# Binding an NADPH-dependent FMN reductase-like domain-containing protein

Target sequence: MTDTDEKVYTVGVIVGSVSEPSLNRRFADALIALGPDAGLEFRDIPIAHLPFYGTQYDTDFPDDGWAFKRAVESADGLLIITPEYNRSIPAVLKNAVDWASRPTGKSSLAGKPVAVTGATKGMISTAVAQNHLKAILSALGAPLVGVPEAYIRVGDEFFDGDGGFANAGTREFLTGFLRQLHDLIGRWAPGAS

Starting minibinder: NDDDDEDRRRLKRLRIILKSRESMLASVLESGGGKAAPAFIRAIRKEIIEILERMIEVLERMQ

The two are predicted to dock like this:
Amino acid sequence: MTDTDEKVYTVGVIVGSVSEPSLNRRFADALIALGPDAGLEFRDIPIAHLPFYGTQYDTDFPDDGWAFKRAVESADGLLIITPEYNRSIPAVLKNAVDWASRPTGKSSLAGKPVAVTGATKGMISTAVAQNHLKAILSALGAPLVGVPEAYIRVGDEFFDGDGGFANAGTREFLTGFLRQLHDLIGRWAPGAS
Amino acid sequence: NDDDDEDRRRLKRLRIILKSRESMLASVLESGGGKAAPAFIRAIRKEIIEILERMIEVLERMQ
């Protein structure tokens, strides 16, 4: 129970996976479950249903695009969880970023605090995809959690099977990572002192 | 005891995940879900049912 004065922020979760079963969906769920320990309440934001973005939509913006932007804008910050496809982010995730950035002058990402992470079984641990995404988000004016970086390699028994992480050290590290997003949101909030 | 405490923690985690997944469904229903709406909505609903089934399993162990 959090009956202290600590402010709880709402964070939109965007998972860039399209595969089933999804390693990054499992990873996202375990992170979502850590929310109370980090002062965060998570809301999943779906992206797989978005049509392919094109500039023709800027003057006839579809309801799916507006609903997605409202979901992003209603959150205090974002947690974006990406697999690594061909040393970059998945096409579906780039598409979502494009929708959030448009129409011109109405970007939902300008000034939106974001934390980026991702998990894979491979040694690269999504690091290349994360750095591509961070460059994109930075160019769009999103403040980013810079440290610690969360490049996650998933081994056997990484998950506990009930929506959590098996290792206490992993839970502690990732809770601390989420706390950095909490701190960033607090610094970016209007009236921050 | 320790087994009951662990099951309470599992249940708490599942409730948190459920709430987040319900927000995903609500978001899709608001927009009509685009070209993927019926199949995507069914997939999200299936995931919600699976979470609820896991919660029932935990509750049964606590009895």

All structures and outcomes here are computed predictions, not measurements.

## The first helix and the target's acidic residues

Binder Ser20 touches target Ile32 and hydrogen-bonds to Asp44, while binder Ser31 hydrogen-bonds to target Asp64. Is changing serine 20 to phenylalanine and serine 31 to asparagine positive, negative or null for predicted affinity?

Negative, most likely, so the starting design remains the incumbent. No reliable pose emerges. Phenylalanine adds bulk and removes a hydroxyl, though either change could be responsible.

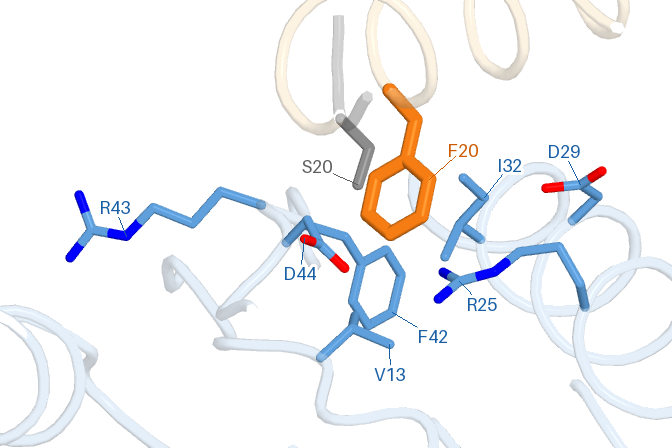
Serine 20 to phenylalanine near target Ile32 and Asp44, with the old side chain gray, the new one orange and target residues blue. Throughout, dashed lines are the polar contacts of just the one model drawn; the text follows the consensus of the predictions, so the two can differ.

Binder Met24 rests against target Asp44 and Pro46. Is methionine 24 to glutamate predicted to be affinity-enhancing, affinity-reducing or affinity-neutral?

About neutral. Glutamate keeps that packing but puts negative charge near Asp44, suggesting that methionine's hydrophobicity contributes little.

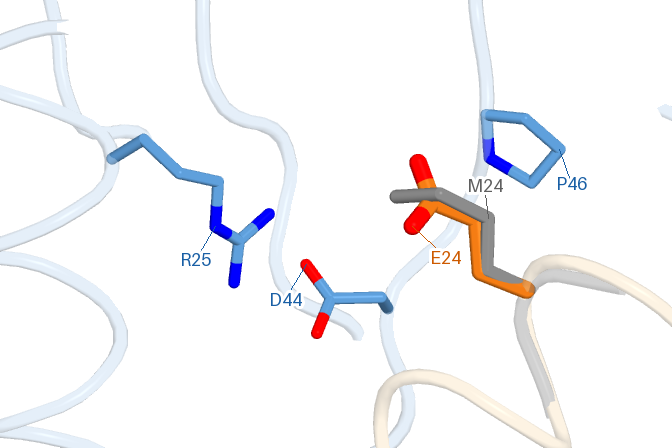
Methionine 24 to glutamate beside target Asp44 and Pro46.

Binder Arg10 and Arg21 form salt bridges with target Asp162 and Asp29, respectively; binder Arg54 grazes Asp162. Does changing arginine 10 to asparagine, arginine 21 to aspartate and arginine 54 to threonine improve predicted binding?

No, it is a large regression, with no dependable pose. Stripping positive charge from a face that meets aspartates is the likely cause.

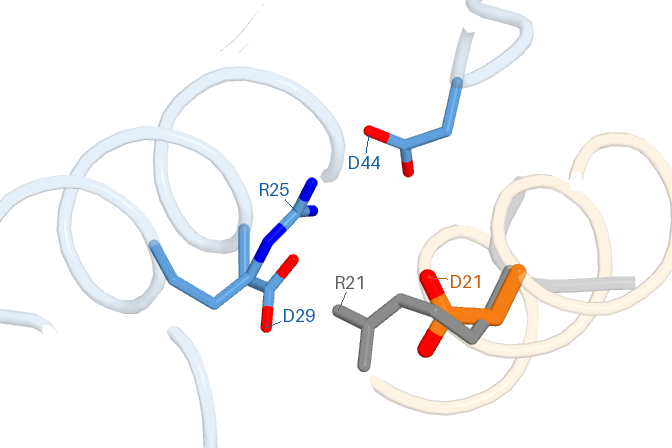
Arginine 21 to aspartate, overlaid on the earlier pose near target Arg25, Asp29 and Asp44.

Binder Leu14 only brushes target Asp162. Should leucine 14 to lysine be considered a predicted downgrade from the incumbent?

Yes, a downgrade, and the pose becomes uncertain. So faint a contact does not explain the loss.

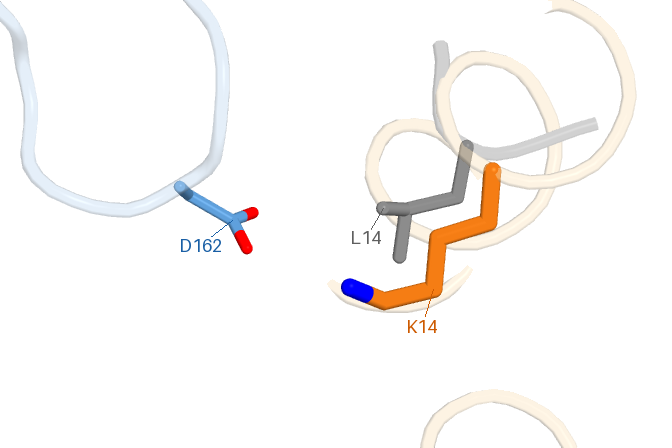
Leucine 14 to lysine near target Asp162.

Binder Met24 still lies on target Asp44 and Pro46. How does methionine 24 to glycine rate for predicted affinity?

Positive, most likely, and this mutant becomes the incumbent. Gly24 hardly touches the target, but the pose shifts: binder Ser20 reaches target Phe42, and binder Arg21 packs on target Asp44. Removing the side chain may let the helix settle against the target's strand.

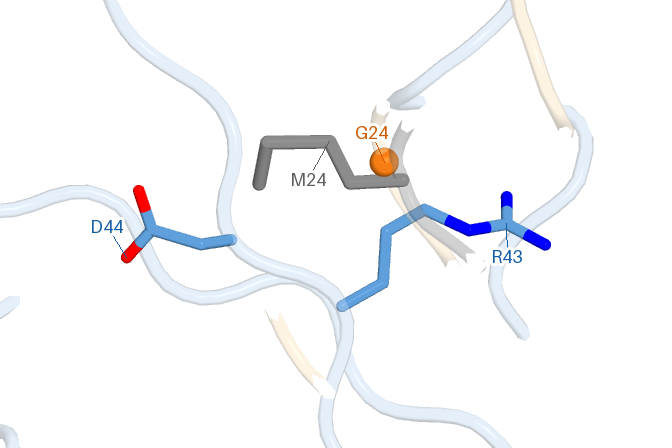
Methionine 24 to glycine near target Arg43 and Asp44, with the old binder overlaid on the new pose.

## Both helices, from target Ile32 to His49

Binder Ile16 touches target Ile32, Ala33 and Pro36. On the binder's second helix, Ala39 meets target His49, and Phe40 covers a patch including target Pro46, His49 and Phe68. Which way does predicted affinity move with isoleucine 16 to leucine, alanine 39 to isoleucine and phenylalanine 40 to aspartate?

It stays about level. Binder positions 39 and 40 lose steady contact, while a shifted pose gives binder Arg21 a salt bridge with target Asp44. The aromatic ring appears dispensable.

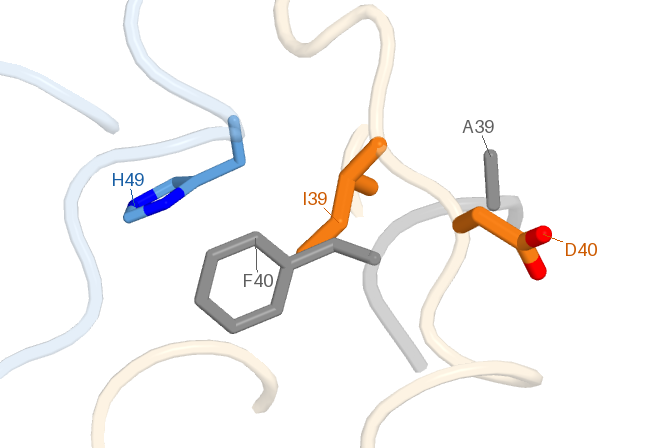
Phenylalanine 40 to aspartate and alanine 39 to isoleucine near target His49, with the old binder overlaid on the new pose.

Binder Ser20 sits against target Ile32, Phe42 and the Asp44 backbone, and binder Arg21 pairs with target Asp29. Are serine 20 to asparagine and arginine 21 to serine expected to improve binding?

No, the prediction is far worse and offers no trustworthy pose. The mutant probably crowds a snug site while giving up a salt bridge.

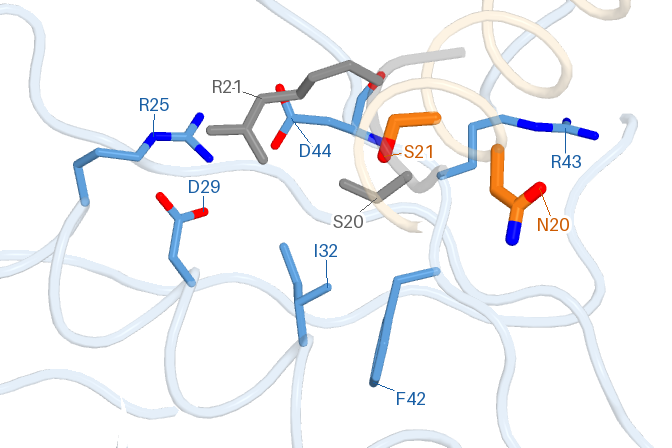
Arginine 21 to serine and serine 20 to asparagine, overlaid on the earlier pose near target Asp29, Ile32 and Asp44.

Binder Phe40 covers the patch around target Pro46, and binder Glu47 lies near the like-charged target Asp44. Do phenylalanine 40 to methionine and glutamate 47 to lysine amount to a predicted downgrade?

Yes. Met40 retains only target Pro46 and His49, Lys47 skims target Glu20, and binder Ala39 loses its hydrogen bond to target Asp64. Since the aspartate mutant shed more packing without harm, lost packing alone seems an insufficient explanation.

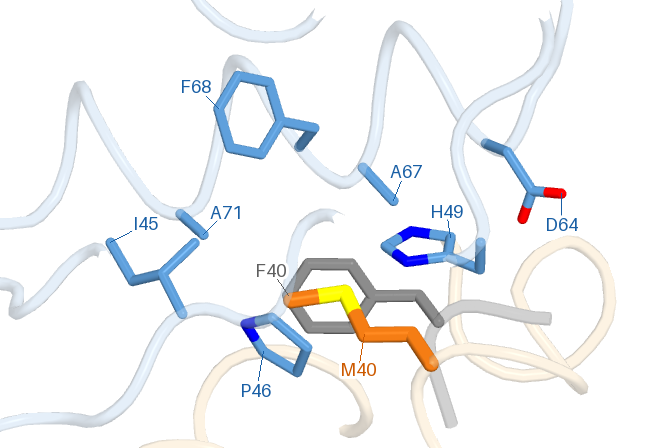
Phenylalanine 40 to methionine among target Pro46, His49, Ala67 and Phe68.

Binder Lys19 and Ala36 make only glancing contact with target Phe42 and Asp63, respectively. Are lysine 19 to valine and alanine 36 to asparagine positive, negative or null for modelled affinity?

Positive, most likely, and both are carried forward. Neither new residue steadily touches the target, but the pose shifts and binder Ser20 regains a hydrogen bond to target Asp44. The benefit may be indirect.

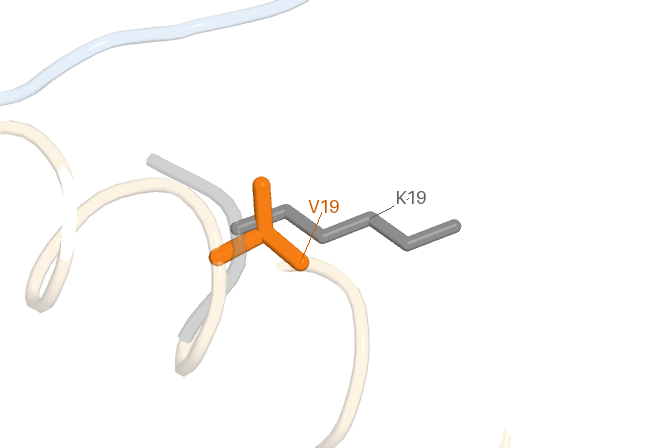
Lysine 19 to valine, with no target residue close enough to draw.

## The face toward target Asp29, Asp44 and Asp160

Binder Arg13 pairs with target Asp160 and hydrogen-bonds to the Asp162 backbone; binder Arg21 bridges target Asp29 and Asp44. How should arginine 13 to isoleucine with arginine 21 to glutamine be categorised for predicted affinity?

Strongly affinity-reducing, with no convincing pose. Neither replacement can form a salt bridge, which probably matters on this acidic surface.

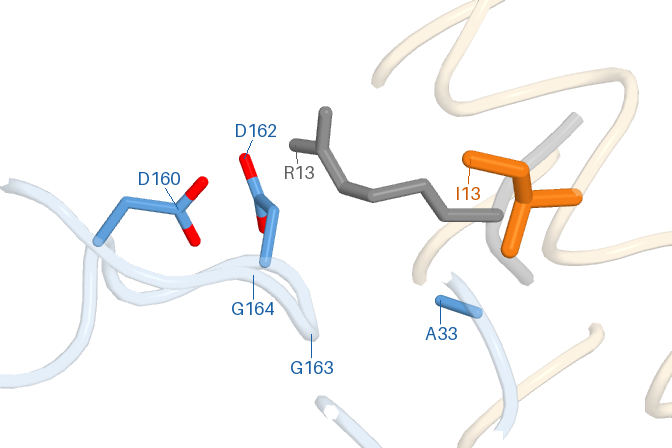
Arginine 13 to isoleucine, overlaid on the earlier pose near target Ala33, Asp160 and Asp162.

Binder Ser20 hydrogen-bonds to target Phe42 and Asp44, while binder Ser27 and Ala37 brush target Pro46 and His49, respectively. Does changing serine 20 to tyrosine, serine 27 to tyrosine and alanine 37 to threonine improve computed binding?

No, it regresses sharply and the pose is unresolved. The rings plausibly hold the helix away from the target.

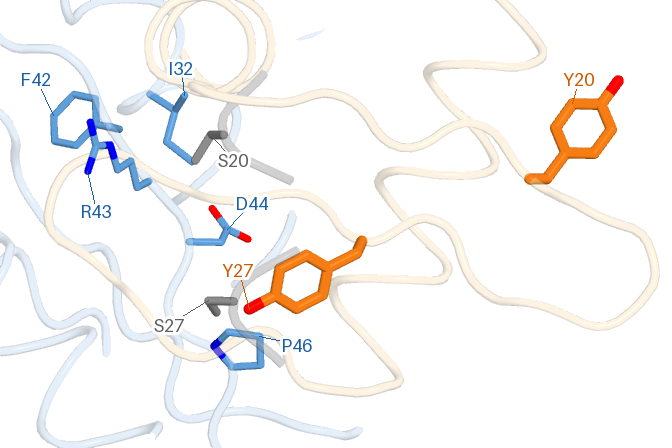
Serines 20 and 27 to tyrosine, overlaid on the earlier pose near target Ile32, Asp44 and Pro46.

Binder Arg21 pairs with target Asp29 and Asp44; binder Gly33 and Ala37 graze target Asp64 and His49, respectively. Is a mutant with arginine 21 to histidine, glycine 33 to isoleucine and alanine 37 to leucine a predicted downgrade?

Yes, a large one, without a credible pose. Short, mostly uncharged histidine is probably a poor substitute for arginine, and isoleucine may strain the binder's loop.

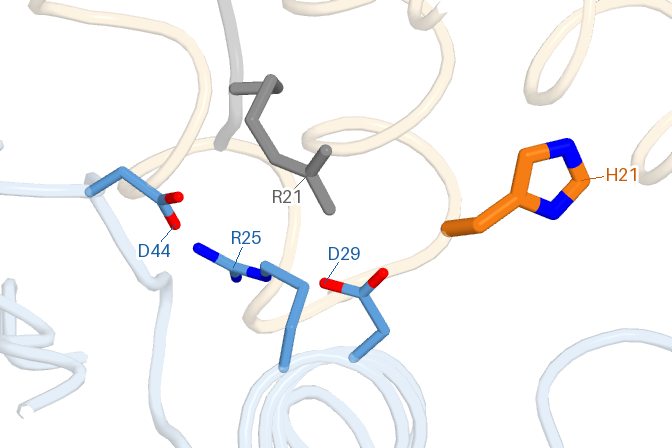
Arginine 21 to histidine, overlaid on the earlier pose near target Arg25, Asp29 and Asp44.

## The target's strand and the Pro46–His49 loop

Binder Ser23 leans on target Arg43, binder Phe40 touches target Pro46, Ala48 and His49, and binder Glu60 has no steady contact. How do serine 23 to glycine, phenylalanine 40 to alanine and glutamate 60 to lysine rate for predicted affinity?

Positive, most likely, making a new incumbent. Binder Gly24 gains a backbone hydrogen bond with target Asp44, and binder Asn36 gains one to the target His49 backbone. Ala40 still touches His49. Smaller side chains may allow a closer fit, though no change is tested alone.

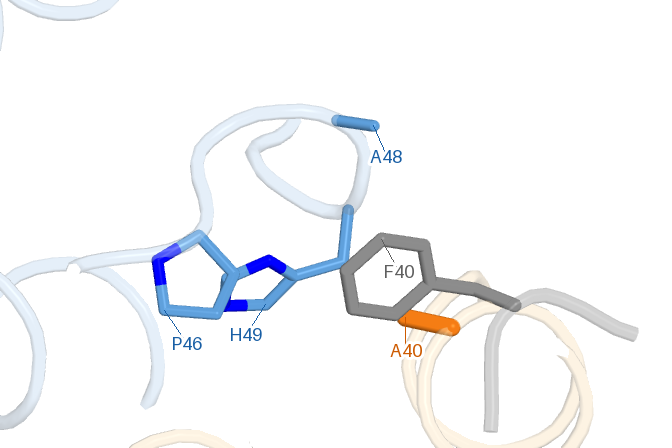
Phenylalanine 40 to alanine beside target Pro46, Ala48 and His49.

Binder Arg9 has no steady partner, binder Ser27 skims target Pro46, Ala67 and Ala71, and binder Gly34 skims target Asp64. Are arginine 9 to lysine, serine 27 to valine and glycine 34 to serine predicted to enhance affinity, reduce it or leave it alone?

They are roughly affinity-neutral. Val27 packs on target Pro46 and Ala71, and Ser34 hydrogen-bonds to target His49 and Asp64. Binder Arg13 loses its salt bridge with target Asp160, perhaps cancelling those gains.

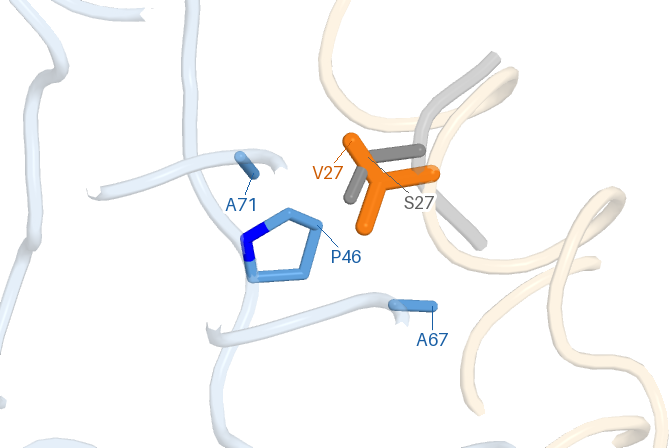
Serine 27 to valine near target Pro46, Ala67 and Ala71.

Binder Ile16 contacts target Ile32 and Pro36, binder Ser20 meets target Ile32, Phe42 and Asp44, and binder Val28 covers target Pro46 and His49. Do isoleucine 16 to leucine, serine 20 to glycine and valine 28 to alanine improve predicted binding?

No, a regression. Gly20 keeps only its backbone bond with target Asp44, and Ala28 scarcely reaches target Pro46. Leucine appeared earlier without a net loss, so the two truncations are likelier causes.

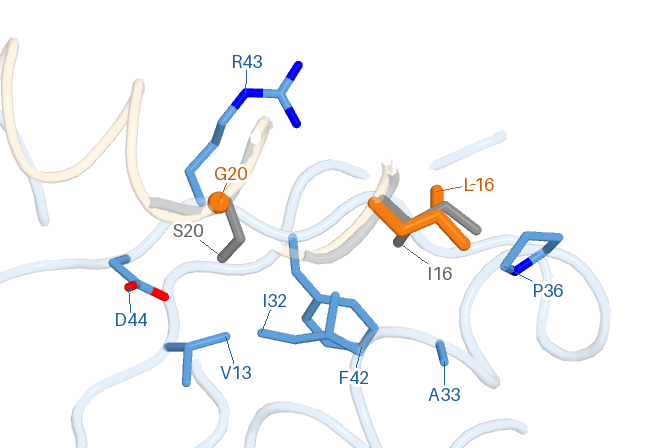
Serine 20 to glycine and isoleucine 16 to leucine near target Ile32, Pro36 and Asp44.

Binder Arg21 pairs with target Asp29, while binder Ser27 and Gly34 lightly touch target Pro46 and Asp64, respectively. Would arginine 21 to asparagine, serine 27 to proline and glycine 34 to asparagine be an expected downgrade?

Yes, a steep one, with no settled pose. Asparagine cannot keep the salt bridge, and proline may distort the helix.

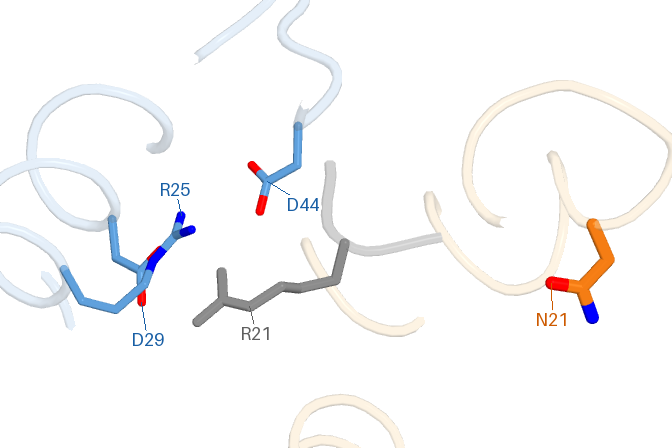
Arginine 21 to asparagine, overlaid on the earlier pose near target Arg25, Asp29 and Asp44.

Binder Gly24 bonds backbone to backbone with target Asp44; binder Ser27 grazes target Pro46, and binder Ile44 packs on it. Are glycine 24 to leucine, serine 27 to phenylalanine and isoleucine 44 to methionine positive, negative or null for predicted affinity?

Strongly negative, most likely, and the model cannot place the binder reliably. Added bulk at binder positions 24 and 27 probably obstructs the close fit.

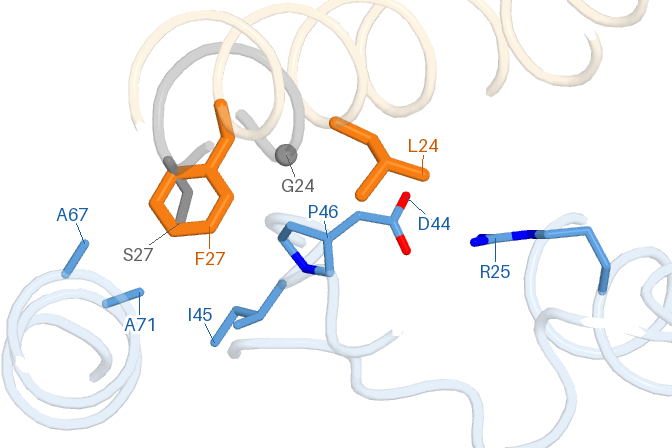
Glycine 24 to leucine and serine 27 to phenylalanine near target Asp44, Pro46 and Ala71.

## What the target wants

The best design carries Val19, Gly23, Gly24, Asn36, Ala40 and Lys60, and is predicted to bind far better than the start.

Final sequence: NDDDDEDRRRLKRLRIILVSREGGLASVLESGGGKNAPAAIRAIRKEIIEILERMIEVLKRMQ

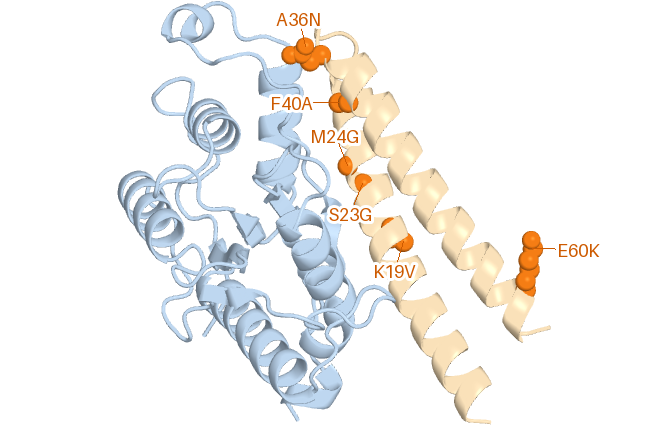
The final complex, with the target pale blue, the binder pale orange and changed side chains as orange spheres.

The predictions favor binder arginines at 10, 13 and 21, facing target Asp162, Asp160 and Asp29. Every mutant lacking Arg21 fares far worse, although each carries other changes too.

Along the target's strand, they favor small binder residues: serine at 20, whose hydroxyl can bond to target Asp44, and glycine at 24, the only gain traced to a single change. Moderate hydrophobic side chains suit binder positions 16, 28 and 44, against target Ile32, Pro36 and Pro46. Binder Ser31 and Asn36 supply hydrogen bonds to target Asp64 and His49, and alanine suffices at binder position 40.

The predictions argue against removing those arginines, replacing Ser20, putting lysine at 14, or adding bulk at 24 and 27.